# Substitutions in an antibody Fv modelled against a PhnB-like domain-containing protein

The starting design was an antibody Fv modelled on a PhnB-like domain-containing protein.

Target sequence: MVLQAFINFNGNCREAVEFYAKTFGVEKQPMMTFGEMPDPDFPMTEDVKKRILYTALNIDGHNLMFSDTMPGMPFVAGNNMSLTYSTKDKKKIEKLFNALKKDGKVAMELQETFWSGFYGMVTDKFGIQWQLSLDDGKM

Starting design: VH: QVQLVQSGAEVKKPGASVKVSCKAFGYTFTKYIIHWVRQAPGQGLEWVGWIDPKNGGTNYAQKFQGRVTMTRDTSISTAYMELSRLRSDDTAVYYCARYHHVVMVFNIWGQGTMVTVSS VL: DIQMTQSPSSVSASVGDRVTIACRASESIEAYLNWYQQRPGKAPQLLIYAASNLLSGVPSRFSGSGSGTDFTLTINSLQPEDFATYYCQQINYDSATFGGGTKLEIK

Backbone model:
């Protein structure tokens, strides 16, 4: 049994996944598209056919799953969830934070906190909230 | 053409079992969950459960837990619903419906199978 | 666990009338609400998904609105072929729940 995160986008999933694969240095997996599920009741433009029905990335042994929503379905980006990446490698924390903050919004610059000697918070350009935390045993 | 074709009407006695089939045409059977919905004469729609044809996973409404079994045969693109220990209030038309998970709808329905339970 | 309440249970109206059918969920379902039409002796047919989106081929006289707990289906300029029973439906990853239905009778 495993708990996994599934991130929804509203049309830019492919761009986001390519960005995360490059940022985390992991291989892209096959991407299943909406065009692979044709249905006359839901005719699709070429742009909609290219939307991602499902894909995933394996980051340090953990799957992160991704899809696009169909146009017309509810989609609301929220601020009450974030992904936390922890590692003992301080240089990797800095590298990842700098990559994620490009065209994003920094909520907390990398700094010492009572729970981690190197911690930052950033919302990336796709609206996904990240916490990056050095795993140094403080918590 | 995309369609679901169900088996013919059944007449059963109380205590018996019935197995209704739902054959898929015109699409990749394993890509869509099949739901089962019943409707007693003059009554509304009642959800029975679903089966995922890809892996055989199921989920049943609490009311039917222990009496319903949903199966599939992917080689003939067919889903089945078996209801056991039948009683007169199981008399209904039983529908299968294809679930489109991207838009979360039942947009393709079988024609229905009348199951009559009488003593 | 989610209960869907439709009102009215039946309505009698004339061709050309505007008819509104209400559906209420026992808790917020955001906009995950579908509407089905069932003609006598036929399987249900999807009309509207995600509260307000018409299925391809559904006449523009049908419309849906609402979010959260309160939803409506409206038929503007009722036609003879609209005689049917209408069901709202909540659906999630786990299960589906139908409203009790609204029977539309045309005078």

All structures and binding effects here came from computation, not measurement. HC and LC mark the binder's heavy and light chains, each numbered sequentially rather than by an antibody scheme.

The Fv sat mostly on target loops, where acidic D39 and D41 lay among hydrophobic side chains. In CDR-H3, HC H101 through V105 covered target F34, M37, F42, L53, M70 and M73. At the loop's base, HC R98 formed a salt bridge with target D39, and HC N107 hydrogen-bonded to both aspartates. The LC met target D41 to P43 and G72 to P74. Each step was compared with the parent, the best design up to that point.

## Step 1: HC R98->P, LC L55->G, LC S56->M

With HC R98->P, LC L55->G and LC S56->M, the Fv was predicted to bind worse than the parent. Proline could not supply arginine's salt bridge to target D39, and glycine removed the side chain resting on target D41 and F42. LC S56 had touched target D41 and P43. No reliable pose emerged, and the effects could not be separated.

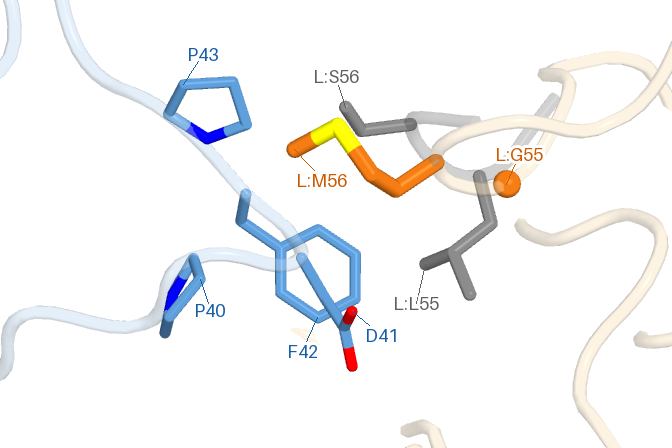
LC S56->M and L55->G overlaid on the parent's pose, with old side chains gray, new ones orange, and target P40, D41, F42 and P43 blue. Each close-up shows one of several predicted models, with close polar atoms joined by dashes; the text goes by what most predictions agree on, which may be fewer bonds.

## Step 2: HC H101->W, LC A31->V, LC L55->Y

Combining HC H101->W, LC A31->V and LC L55->Y underperformed in silico. In the parent, HC H101 lay against target M37 and L53, LC A31 grazed target P74, and LC L55 met target D41 and F42. Every replacement was larger, so crowding was possible, but the model could not place the variant with confidence.

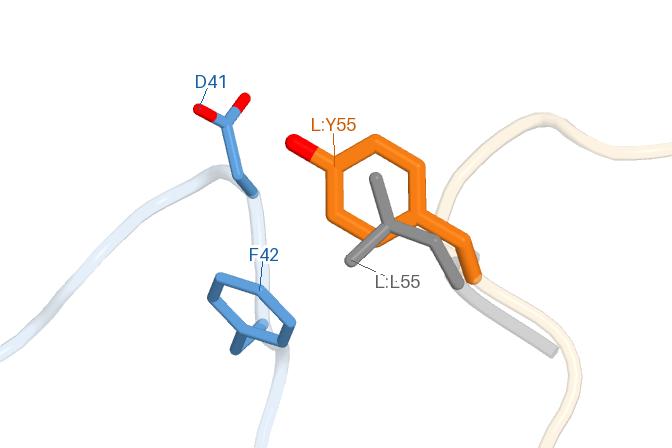
LC L55->Y with target D41 and F42.

## Step 3: HC N107->K

HC N107->K alone ranked worse. The asparagine had hydrogen-bonded to target D39 and D41 while touching F42. Lysine offered a complementary charge, yet gave no dependable pose, suggesting that the short amide's geometry mattered more here than charge.

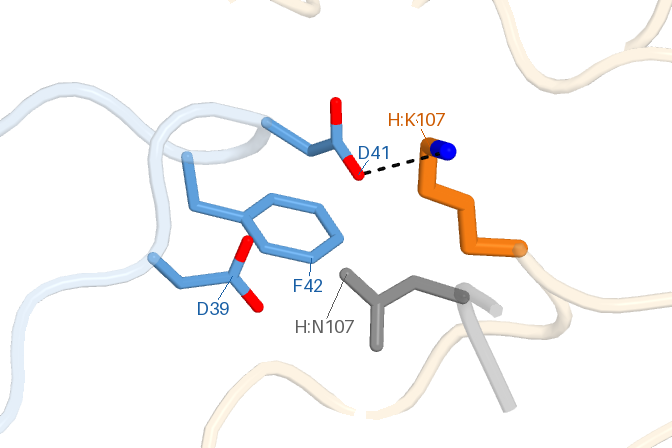
HC N107->K with target D39, D41 and F42.

## Step 4: HC N107->M

HC N107->M made the Fv less likely to bind, by the model. Methionine could in principle lie against target F42, but its side chain could not donate hydrogen bonds to D39 or D41. Losing those bonds was a plausible cause, although the new placement was uncertain.

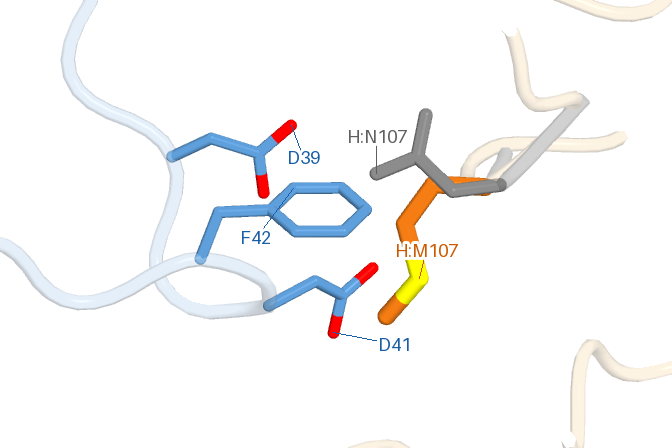
HC N107->M overlaid on the parent's pose, near target D39, D41 and F42.

## Step 5: HC R98->K, HC V102->L, LC Y32->W

The variant carrying HC R98->K, HC V102->L and LC Y32->W came out behind in the prediction. Each substitution kept the general chemistry of its site: a positive charge by target D39, an aliphatic group by F34 and M70, and an aromatic ring by M73 and P74. Without a trustworthy pose, the contacts did not explain the loss.

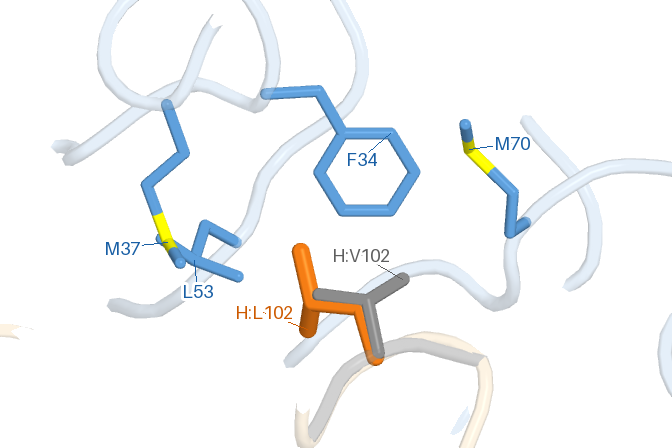
HC V102->L overlaid on the parent's pose, with target F34, M37, L53 and M70.

## Step 6: HC N107->L, LC L55->Y

Pairing HC N107->L with LC L55->Y ranked worse. Leucine resembled asparagine in size but lacked the amide that bonded to target D39 and D41, while tyrosine added bulk beside target D41 and F42. The complex was not modelled reliably, and either substitution could have contributed.

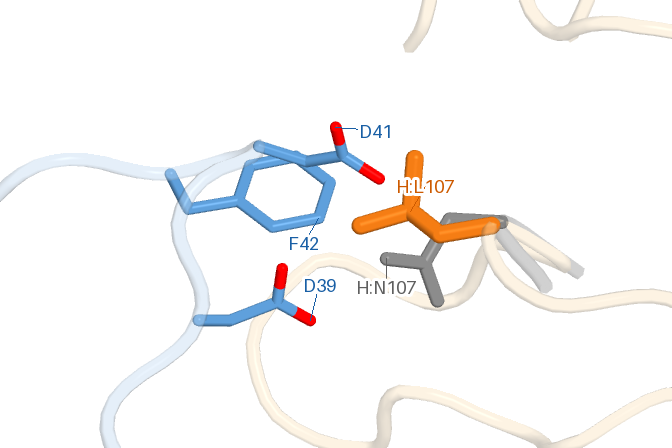
HC N107->L overlaid on the parent's pose, beside target D39, D41 and F42.

## Step 7: LC L55->K

With LC L55->K, the Fv was predicted to bind better, and it replaced the starting design as the parent. Leucine had touched target D41 and F42. Lysine kept only the D41 contact, while LC L46 came to rest on target F42. A positive side chain probably suited the neighboring aspartate, and the phenylalanine still had a leucine against it.

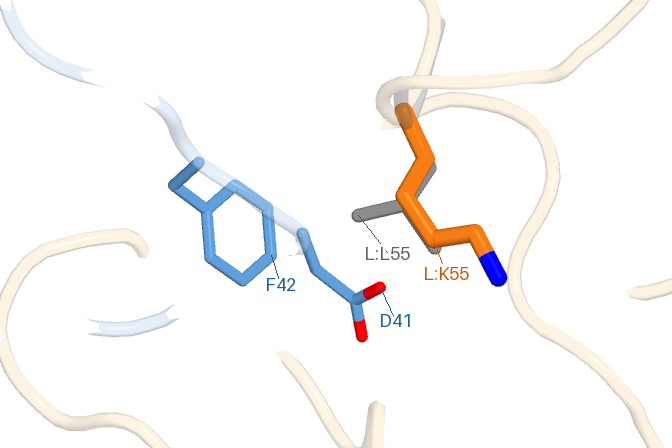
LC L55->K with target D41 and F42.

## Step 8: HC R98->F, HC N107->F

HC R98->F together with HC N107->F ranked far worse than the new parent. The phenyl rings could replace neither the salt bridge to target D39 nor the hydrogen bonds to D39 and D41. No convincing pose was found, plausibly because these carboxylates had lost their main polar partners.

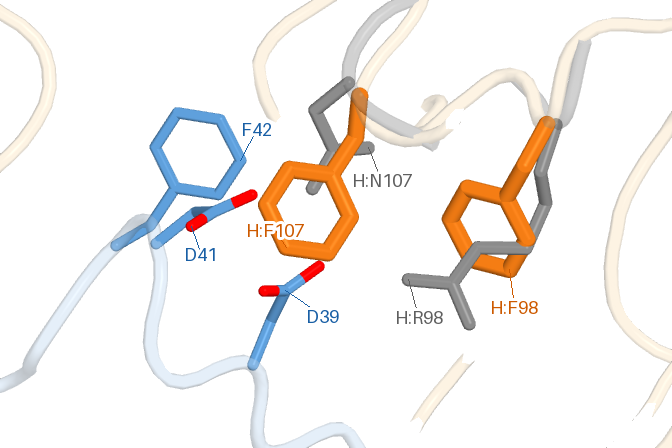
HC N107->F and R98->F overlaid on the parent's pose, with target D39, D41 and F42.

## Step 9: HC R98->T, HC H101->F, LC N53->V

HC R98->T, HC H101->F and LC N53->V left the Fv far less likely to bind, by the model. Threonine removed the charge facing target D39, and valine removed the amide bonded to the target G72 backbone. HC H101 had touched target M37. The polar losses offered a likely explanation, but the pose was too uncertain to confirm it.

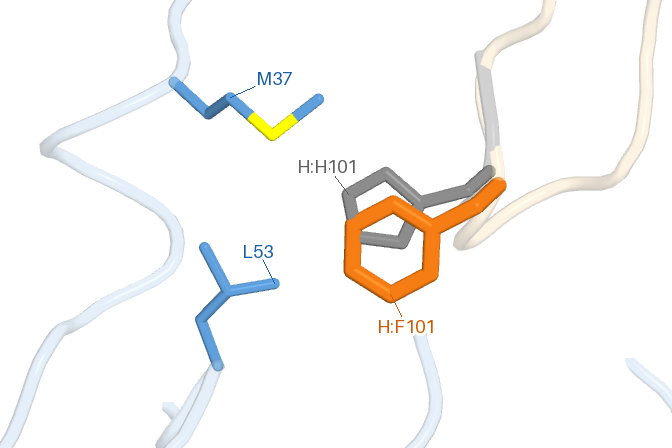
HC H101->F overlaid on the parent's pose, near target M37 and L53.

## Step 10: HC K31->Y, HC N107->H

The combination of HC K31->Y and HC N107->H underperformed in silico by a wide margin. HC K31 had only brushed target E36, whereas HC N107 had engaged target D39, D41 and F42. Histidine's ring may have fitted poorly where the amide had been, though no reliable structure was available and a cost from the tyrosine remained possible.

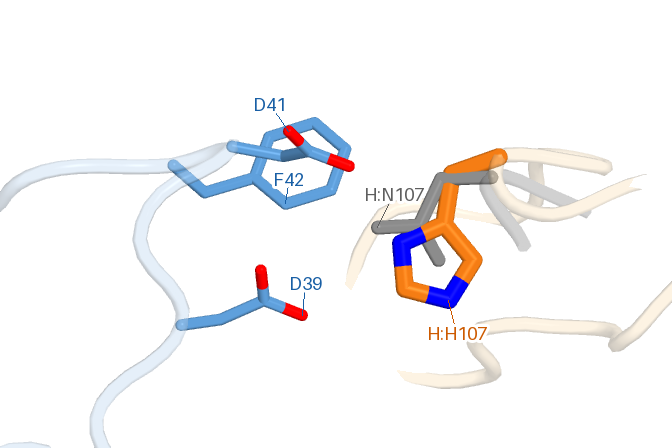
HC N107->H with target D39, D41 and F42.

## Step 11: HC H101->F, HC V102->L

HC H101->F with HC V102->L came out far ahead in the prediction, and both were carried forward. HC F101 gave up histidine's contact with target M37 and found no stable replacement. HC L102 kept valine's contacts with target F34 and M70 and also reached M37 and L53.

Fuller coverage of this hydrophobic patch by the longer leucine was the likeliest explanation, although neither substitution was tested alone. Each had appeared in a losing variant, in step 5 or 9, that also replaced HC R98, so accompanying changes may have masked a benefit.

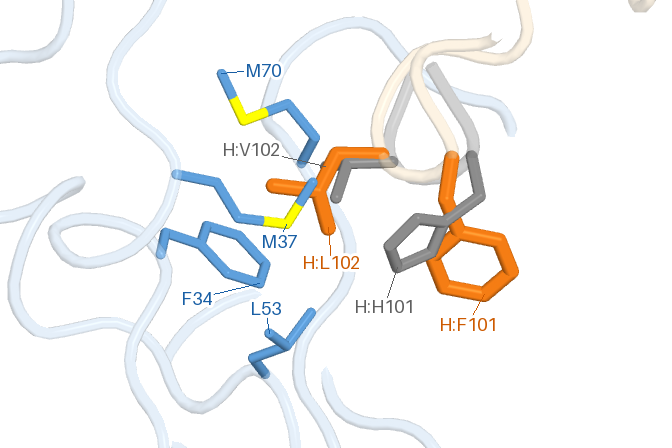
HC V102->L and H101->F with target F34, M37, L53 and M70.

## Step 12: HC G57->A, LC A31->G

Adding HC G57->A and LC A31->G left the ranking about the same, and neither was kept. HC position 57 had no lasting target contact with either residue, and LC position 31 still only grazed target P74. HC L102 lost its contact with target M37 at no evident cost.

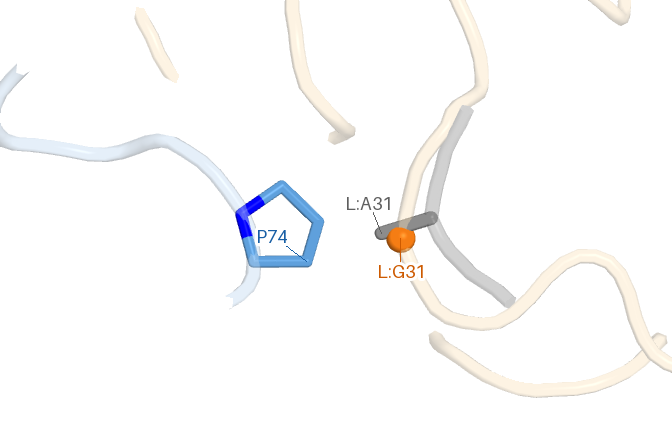
LC A31->G beside target P74.

## Step 13: LC A31->G

On its own, LC A31->G came out roughly level in the prediction, and the parent was retained. Glycine skimmed target P74 as alanine had, suggesting that the methyl group contributed little.

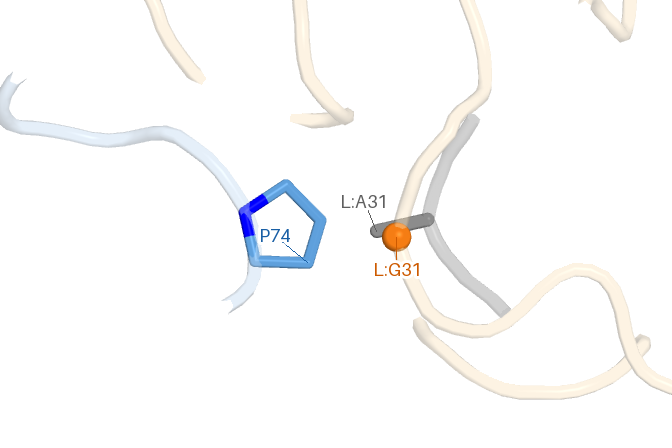
LC A31->G with target P74.

## Step 14: HC H100->N, HC F101->M, HC F106->L

The variant with HC H100->N, HC F101->M and HC F106->L outperformed the parent in silico and was kept. Where histidine had leaned on target D39 and F42, HC N100 hydrogen-bonded to target D39. HC M101 restored contact with target M37, while HC position 106 still made no consistent contact.

Elsewhere, HC V2 met target P40, and HC K31 touched target M37 and hydrogen-bonded to the E36 backbone. HC L102 lost target L53, and LC S56 lost its packing and backbone hydrogen bond with target D41. The new contacts may have outweighed these losses, but no single substitution could be credited.

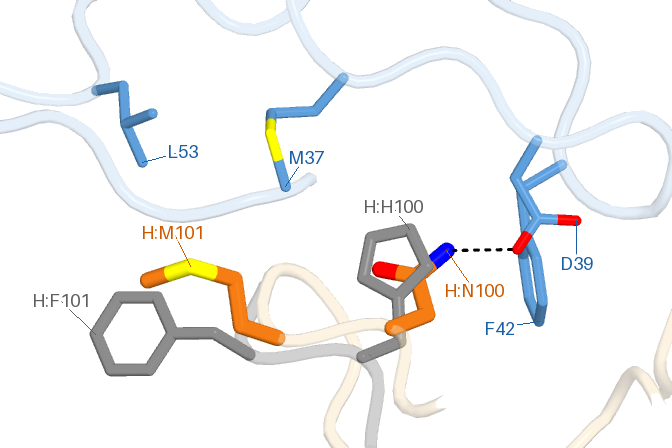
HC H100->N and F101->M with target M37, D39, F42 and L53.

## The final design

The step 14 variant was the best overall and was predicted to bind far better than the start. It carried HC H100->N, H101->M, V102->L and F106->L, plus LC L55->K. Its interface was modelled with confidence and included a salt bridge from LC K55 to target D41.

Final design: VH: QVQLVQSGAEVKKPGASVKVSCKAFGYTFTKYIIHWVRQAPGQGLEWVGWIDPKNGGTNYAQKFQGRVTMTRDTSISTAYMELSRLRSDDTAVYYCARYNMLVMVLNIWGQGTMVTVSS VL: DIQMTQSPSSVSASVGDRVTIACRASESIEAYLNWYQQRPGKAPQLLIYAASNLKSGVPSRFSGSGSGTDFTLTINSLQPEDFATYYCQQINYDSATFGGGTKLEIK

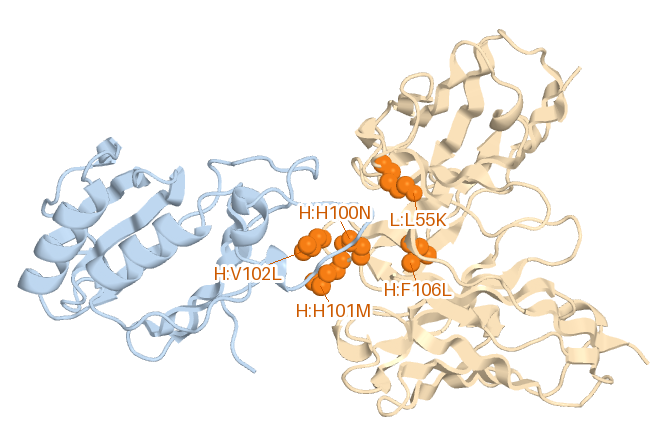
The final complex, with the target pale blue, the binder pale orange, and side chains that differ from the start as orange spheres.

## What the predictions favored

At target D39 and D41, the predictions favored well-placed charges and hydrogen-bond donors: HC R98, HC N107 and LC K55, with HC N100 supported only as part of a combination.

The hydrophobic surface was best matched by nonpolar side chains: HC L102 against target F34, M37 and M70, and HC M101 against target M37. HC V103, M104 and V105, with LC Y32, L46, Y49 and A50, covered target F42, M70, M73 and P74, though none was varied alone. Small changes at peripheral LC A31 and HC G57 made little difference.

The clearest thing to avoid was disturbing the polar base of CDR-H3. Every variant replacing HC N107 or HC R98 ranked worse, even with lysine, although HC R98 was only ever changed alongside other residues.